The target surface covered by this minibinder was made up of helices and a glycine-rich loop, with nonpolar side chains through the middle and charged ones along the edges. It belonged to a bacterial hemerythrin-like domain-containing protein.

Target sequence: MEATHILKEEHEVIERVIAALESAVQKLQAGQDLPPTFFLETAQFVRGFADGCHHKKEEDVLFPAMVAYGMAVEGGPIGVMLAEHEQGRRAIRAMVAAAERWAKGDPAARAEVVRHALKYTALLRQHIEKENHILFPLAEDILPMETQARLVERFERLEHEETGEGIHEKYLALAERLCTGVGLSGHIHS

Starting binder, 64 residues folded into three helices: MSLEEQIRKMLRKLSPSKKKRHRKWLKQFFKNHKNGRSKFDKEWRKWFEAFLKAMKILRIEEED

Modelled complex:
Amino acid sequence: MEATHILKEEHEVIERVIAALESAVQKLQAGQDLPPTFFLETAQFVRGFADGCHHKKEEDVLFPAMVAYGMAVEGGPIGVMLAEHEQGRRAIRAMVAAAERWAKGDPAARAEVVRHALKYTALLRQHIEKENHILFPLAEDILPMETQARLVERFERLEHEETGEGIHEKYLALAERLCTGVGLSGHIHS
Amino acid sequence: MSLEEQIRKMLRKLSPSKKKRHRKWLKQFFKNHKNGRSKFDKEWRKWFEAFLKAMKILRIEEED
């Protein structure tokens, strides 16, 4: 199924950045130094790609289609996914605020960056598992083939109109840069 | 309409093999995430319980 395949491929890119963020946290916890700008650049990826592209496709296109075909908005998986998207946004905002304070020399802020980064990575890994293993397979079975093709067209319009041309190339490059910054490389994890 | 009734209406449109497959995936998912996540999403658990109830009711209706 092409619509859910697109979203699963985007999950692979997001998981590479999650792995880079986890590695960065491990390095900080081991006493190694990383610049606060690493976490600010990670937030750029999350806000621009994970939230501004990937979650927007889910929130504006996929989830409404699933609701139209029998999924509840409240009291079920769709509502949980939406709440977890918002929890992720809050964790990234807190991580950014702490990273900015760390850059200005606040000694407590480094530990706060670690705490918020770990909260985000744990949340997103479980979130992606729910989508890949439960929600997307259900979408593939309840959505007619014609409906699924229309979702792909709407995904393409979202990317062109709201996030700009070449968004995947841009954020793949940023993801590679983040991985290189912590000693991870290439497509080893894709 | 109750959560179970909504799920049951949705599930009626699926083949028995597809319904069984989703039940299997949900059971495996909750088994794998039961430990260490005691505050794991009450709404997912509630929805899963309603899913299982819907499956039971549909089986009874098919035997009718």

In the starting complex, the binder's first helix lay by the target loop running from G70 to G76. Its second followed the target from E129 to D141, and its third set two tryptophans around target P77. A script chose the swaps, and each design was built on the running best and compared with it. All the structures and changes in binding described here were computed, and none was measured.

Against the target, the first design, L14→I + K18→L + R21→M + L26→F, made for a far worse predicted binder. Binder K18 and R21 had formed salt bridges with target D141, while L14 rested against that aspartate and L26 against target I134. The variant could not be placed reliably. Leaving a carboxylate without its positive partners may have been costly, but the two nonpolar swaps could also have contributed.

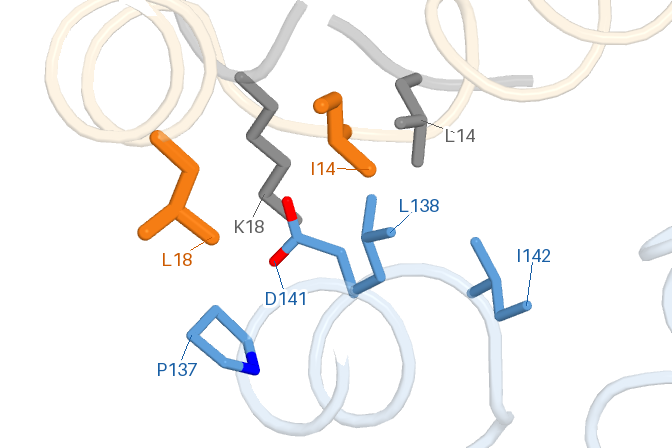
L14→I and K18→L near target P137, L138, D141 and I142, with old side chains in gray, new ones in orange and target residues in blue. Here and below, any dashes link polar atoms that lie close in one sampled model; the text follows the consensus of the predictions, so the two can differ.

Our model estimated that K18→R + L26→A + R37→Q sharply diminished binding. No dependable complex emerged. Arginine kept the positive charge facing target D141, and binder R37 had held no steady contact. That made L26→A a reasonable suspect, since alanine offers much less surface to target I134, though the swap was not tested alone.

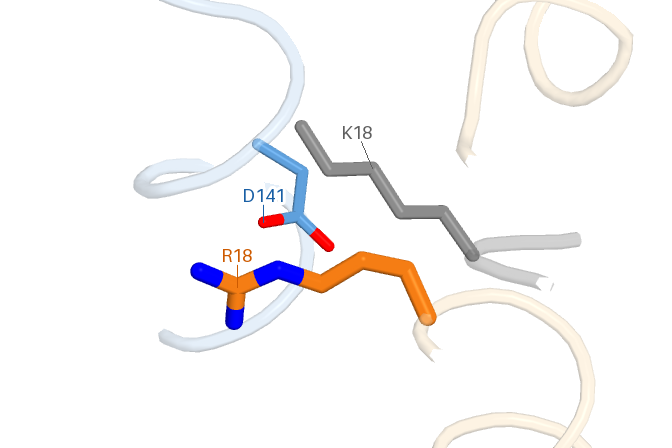
K18→R beside target D141.

Once L3→F + R21→Q + R37→D was made, the predicted interaction was severely undermined. Binder L3 had touched target G75, and R21 had paired with target D141. Glutamine can form hydrogen bonds but not a salt bridge, so the loss of R21 was again a possible cause. With no trustworthy structure, the ring at position 3 and the acid at 37 could not be excluded.

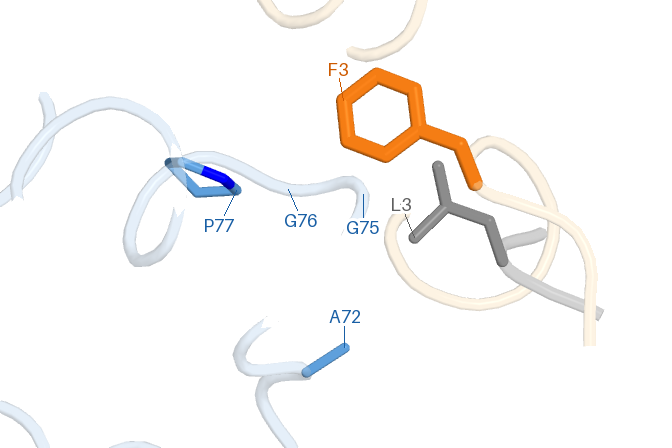
L3→F by target A72, G75, G76 and P77.

Think of K13→L as a large upgrade to predicted binding. The lysine, on the binder's first helix, had no steady partner, whereas leucine settled against target Y69 and I142. Binder F48 also picked up target P77 and I134, while L3 left G75. Because this swap came alone, it earned the credit, probably by covering a nonpolar patch that a charged side chain suited poorly. This design became the running best.

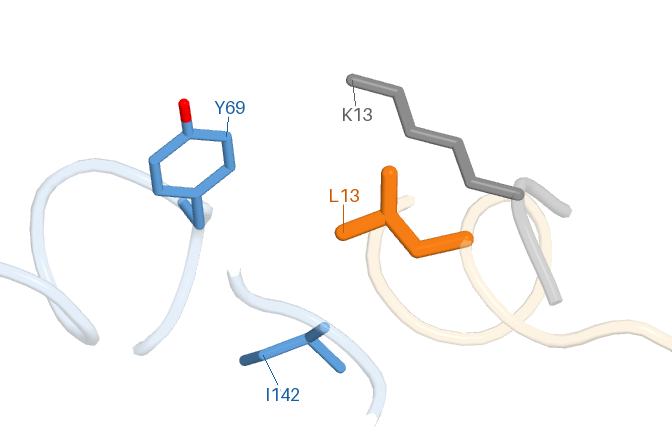
K13→L with target Y69 and I142.

The combination K18→R + F29→A + F48→Y made for a much poorer binder in the prediction. Binder F29 had covered target I134 and lain along E129 and K130, while F48 met target P77, I134 and L138. The new arrangement was too uncertain to read. Removing one ring and adding a hydroxyl to the other could each have spoiled the packing around I134, and K18→R remained a possible contributor.

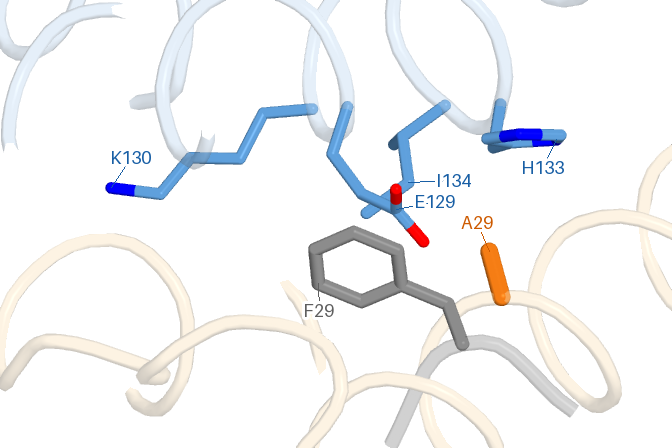
F29→A opposite target E129, K130, H133 and I134.

By our model's estimate, K18→Q + F40→L + A50→K + K56→D boosted binding. Binder Q18 stayed against target D141 and gave it a hydrogen bond, so this position did not need a positive charge. On the third helix, L40 met target V80 and A83, where phenylalanine had met A83, E84 and Q87, and nearby W47 gained target M71. Positions 50 and 56 had no steady contact before or after. No single swap could be credited, and all four entered the running best.

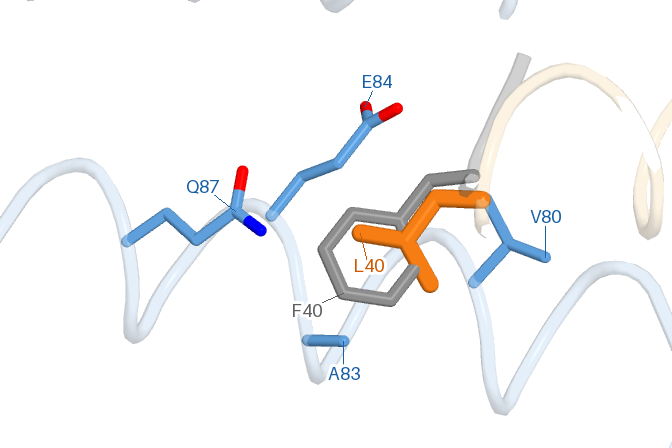
F40→L near target V80, A83, E84 and Q87.

With Q6→S + M10→V + G36→A in place, the modelled interaction was strengthened. Binder Q6 had only grazed target G70, but serine hydrogen-bonded to the backbone of G70 and A72. Valine at 10 kept target G70 and M71 and exchanged I142 for L138, while A36 stayed clear of the target. Shorter side chains may have let the first helix fit the loop more snugly, since binder L3 regained G75 and K9 reached G70. The three swaps were carried forward together as the new running best.

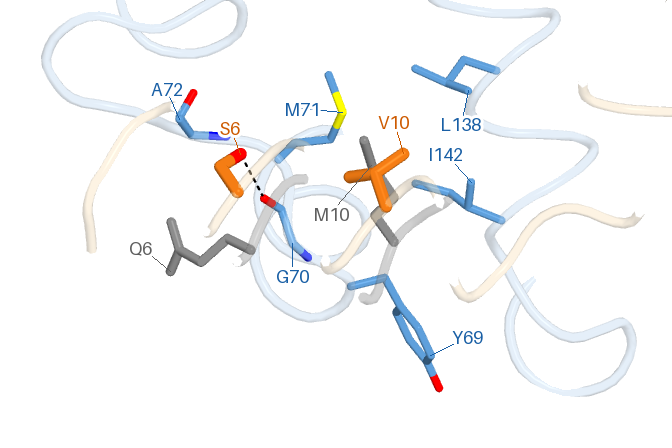
M10→V and Q6→S among target Y69, G70, M71, A72, L138 and I142.

H33→N was best read as a neutral swap for predicted binding. The histidine, in a binder loop, had merely brushed target Q126 and E129, and asparagine brushed only E129. Exchanging polar residues at this loose edge apparently put little at stake. The running best was retained.

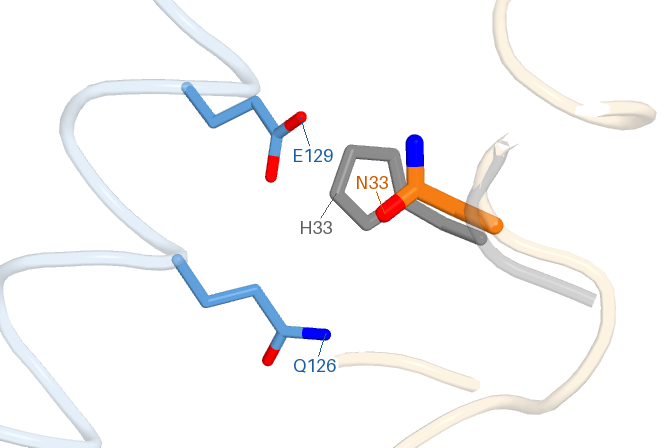
H33→N near target Q126 and E129.

Against the target, L13→V + W44→L + W47→Y + F48→L gave a worse predicted binder. Every replacement was smaller and reached less of the surface. Binder position 13 lost target Y69, position 44 lost M81 and I134, position 47 lost M71, and position 48 lost P77 and L138. The complex still formed in the model, but these losses suggested that reach mattered as well as nonpolar character. The cost could not be divided among the swaps.

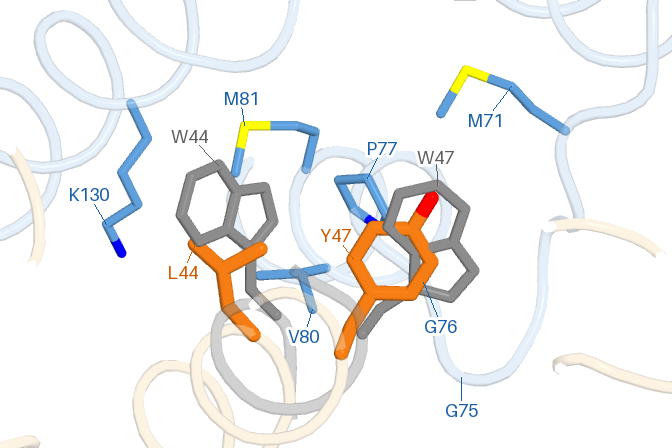
W44→L and W47→Y around target M71, G75, G76, P77, V80, M81 and K130.

Our model estimated that V10→F + L14→D + L40→D greatly diminished binding. It found no convincing placement, so only the old contacts offered clues. A ring at binder position 10 may have crowded target G70, M71 and L138. Aspartate at 14 would have brought charge to nonpolar target L138 and I142, next to acidic D141, and aspartate at 40 would have faced another target acid, E84.

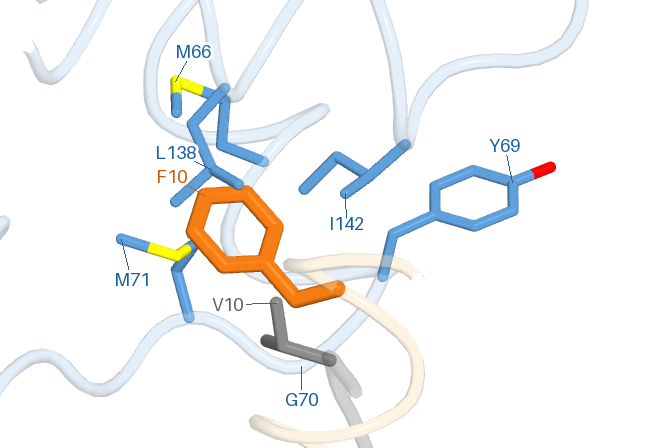
V10→F laid onto the earlier design's pose, near target M66, Y69, G70, M71, L138 and I142.

Once F29→Y + H33→N + W44→F was made, the predicted interaction remained about as in the running best. Binder Y29 kept target E129, K130 and I134, and N33 hydrogen-bonded to E129. F44 covered the same target residues as tryptophan: P77, V80, M81, K130 and I134. Phenylalanine thus seemed to span this patch where leucine had fallen short. None of these swaps was kept.

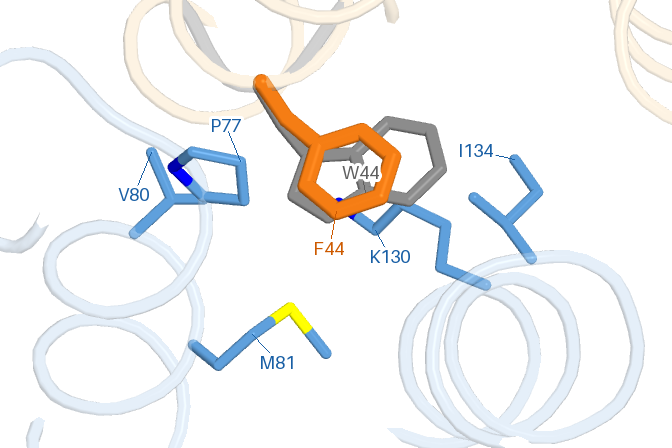
W44→F against target P77, V80, M81, K130 and I134.

Think of L3→Q + R37→Q + L40→Y + E43→R as roughly neutral for computed binding. Binder Q3 hydrogen-bonded to the backbone of target G75, and Q37 stayed against Q126. Y40 kept target A83 and Q87 but not E84, while R43 lost G75 and only skimmed V80. Binder W44 also lost target M81. These positions may have been tolerant, or small gains and losses may have cancelled. The running best stood.

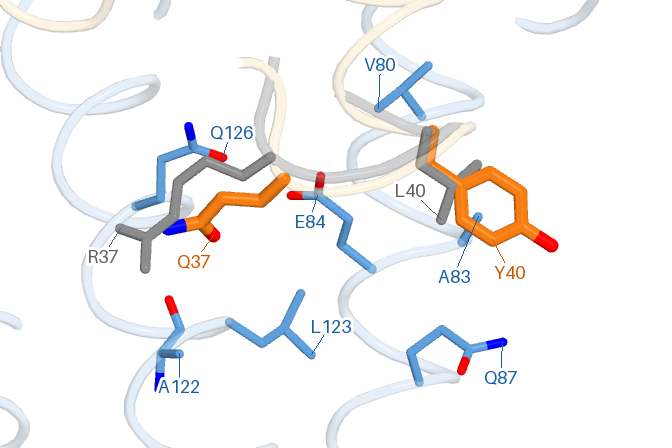
L40→Y and R37→Q near target V80, A83, E84, Q87, A122 and Q126.

The swap H22→E made for a far worse predicted binder. On the binder's second helix, histidine had rested against target P137 and L138 while hydrogen-bonding to D141. Glutamate left the model without a credible complex. The likely reason was that it removed a ring and a hydrogen-bond donor while putting negative charge beside an aspartate. This swap alone was enough to cause the drop.

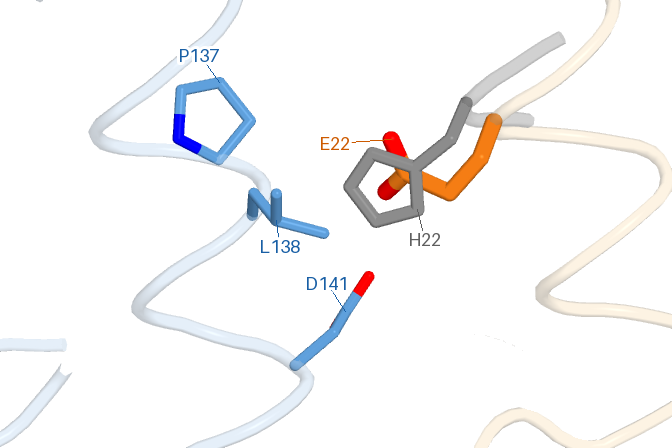
H22→E laid onto the earlier design's pose, beside target P137, L138 and D141.

Our model estimated that L3→V + H33→N + W44→F left binding essentially unchanged. Binder V3 still touched target G75, and N33 again hydrogen-bonded to E129. F44 kept the tryptophan's partners and added target L135, which F48 also reached, while binder E43 lost G75. This supported phenylalanine as a workable alternative at 44, but the swaps were not carried forward.

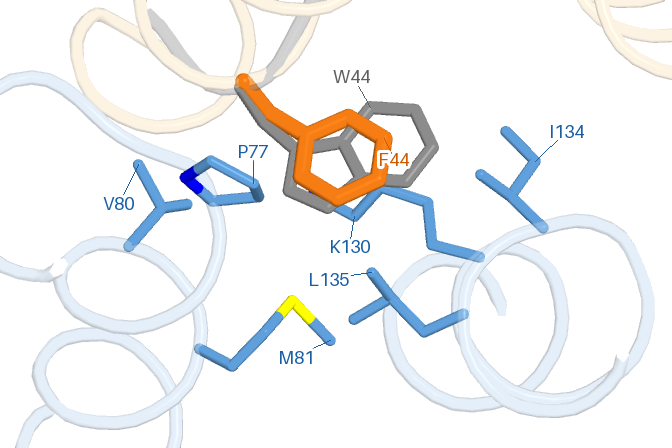
W44→F with target P77, V80, M81, K130, I134 and L135.

With F29→Y made, the predicted interaction was preserved at about the level of the running best. The binder's ring still lay against target E129, K130 and I134, and its new hydroxyl could reach Q126, with which Y29 formed a hydrogen bond. Binder H33 also gained one with target E129. Such bonds at an exposed edge compete with water, which may explain why they brought no clear benefit. The running best kept F29.

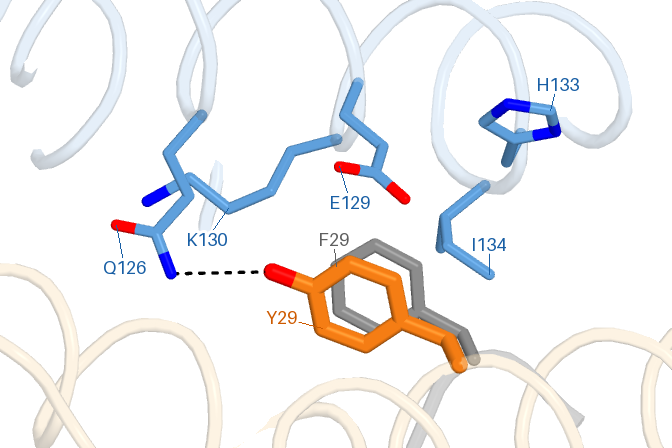
F29→Y near target Q126, E129, K130, H133 and I134.

L3→E + H22→I + H33→L + L40→F amounted to a large downgrade to predicted binding. Binder E3 and L33 made only glancing contact with target G75 and Q126, respectively, while F40 kept A83, E84 and Q87. I22 lost target P137 and the hydrogen bond to D141, and hardly reached L138. Binder Q18 lost its bond to D141 too. Given the earlier H22→E result, losing histidine was the leading suspect, although this design did not isolate it.

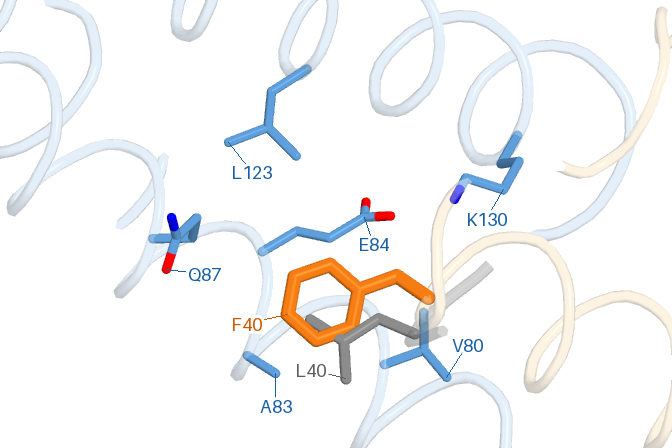
L40→F near target V80, A83, E84, Q87, L123 and K130.

The best design overall was the seventh, carrying Q6→S + M10→V + K13→L + K18→Q + G36→A + F40→L + A50→K + K56→D. It was predicted to bind far better than the start, and its interface was modelled with confidence.

Final binder sequence: MSLEESIRKVLRLLSPSQKKRHRKWLKQFFKNHKNARSKLDKEWRKWFEKFLKAMDILRIEEED

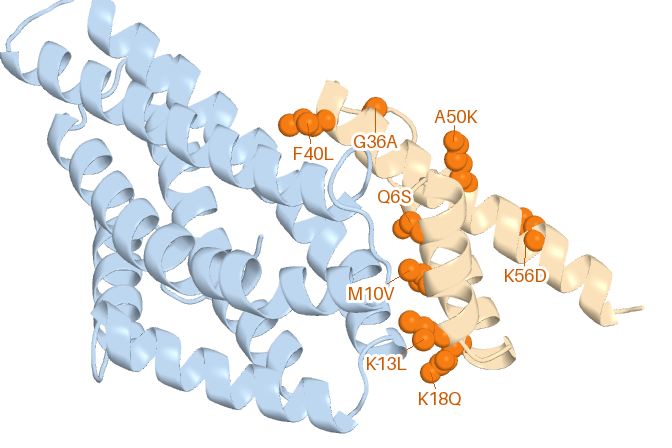
The whole final complex, with the target in pale blue, the binder in pale orange and the side chains that differ from the start as orange spheres.

On this target, the predictions favored broad nonpolar coverage with well-placed polar partners. The clearest evidence was for leucine at binder position 13, against target Y69 and I142, and histidine at 22, against P137, L138 and D141. Evidence from combined swaps also favored R21 and Q18 around D141, serine at 6 and valine at 10 by the target loop, and leucines at 14 and 26. Large aromatic side chains at binder positions 29, 44, 47 and 48 covered the stretch around target P77 and I134, with tyrosine tolerated at 29 and phenylalanine at 44. Positions 3, 33, 37, 40 and 43 accepted some variation, and extra hydrogen bonds at the edges brought little.

The predictions argued against acids at binder position 22 and, less directly, at 14 and 40, where they would face target D141 or E84. They also cautioned against giving up H22 or R21, crowding position 10, and shrinking several of the central nonpolar side chains at once.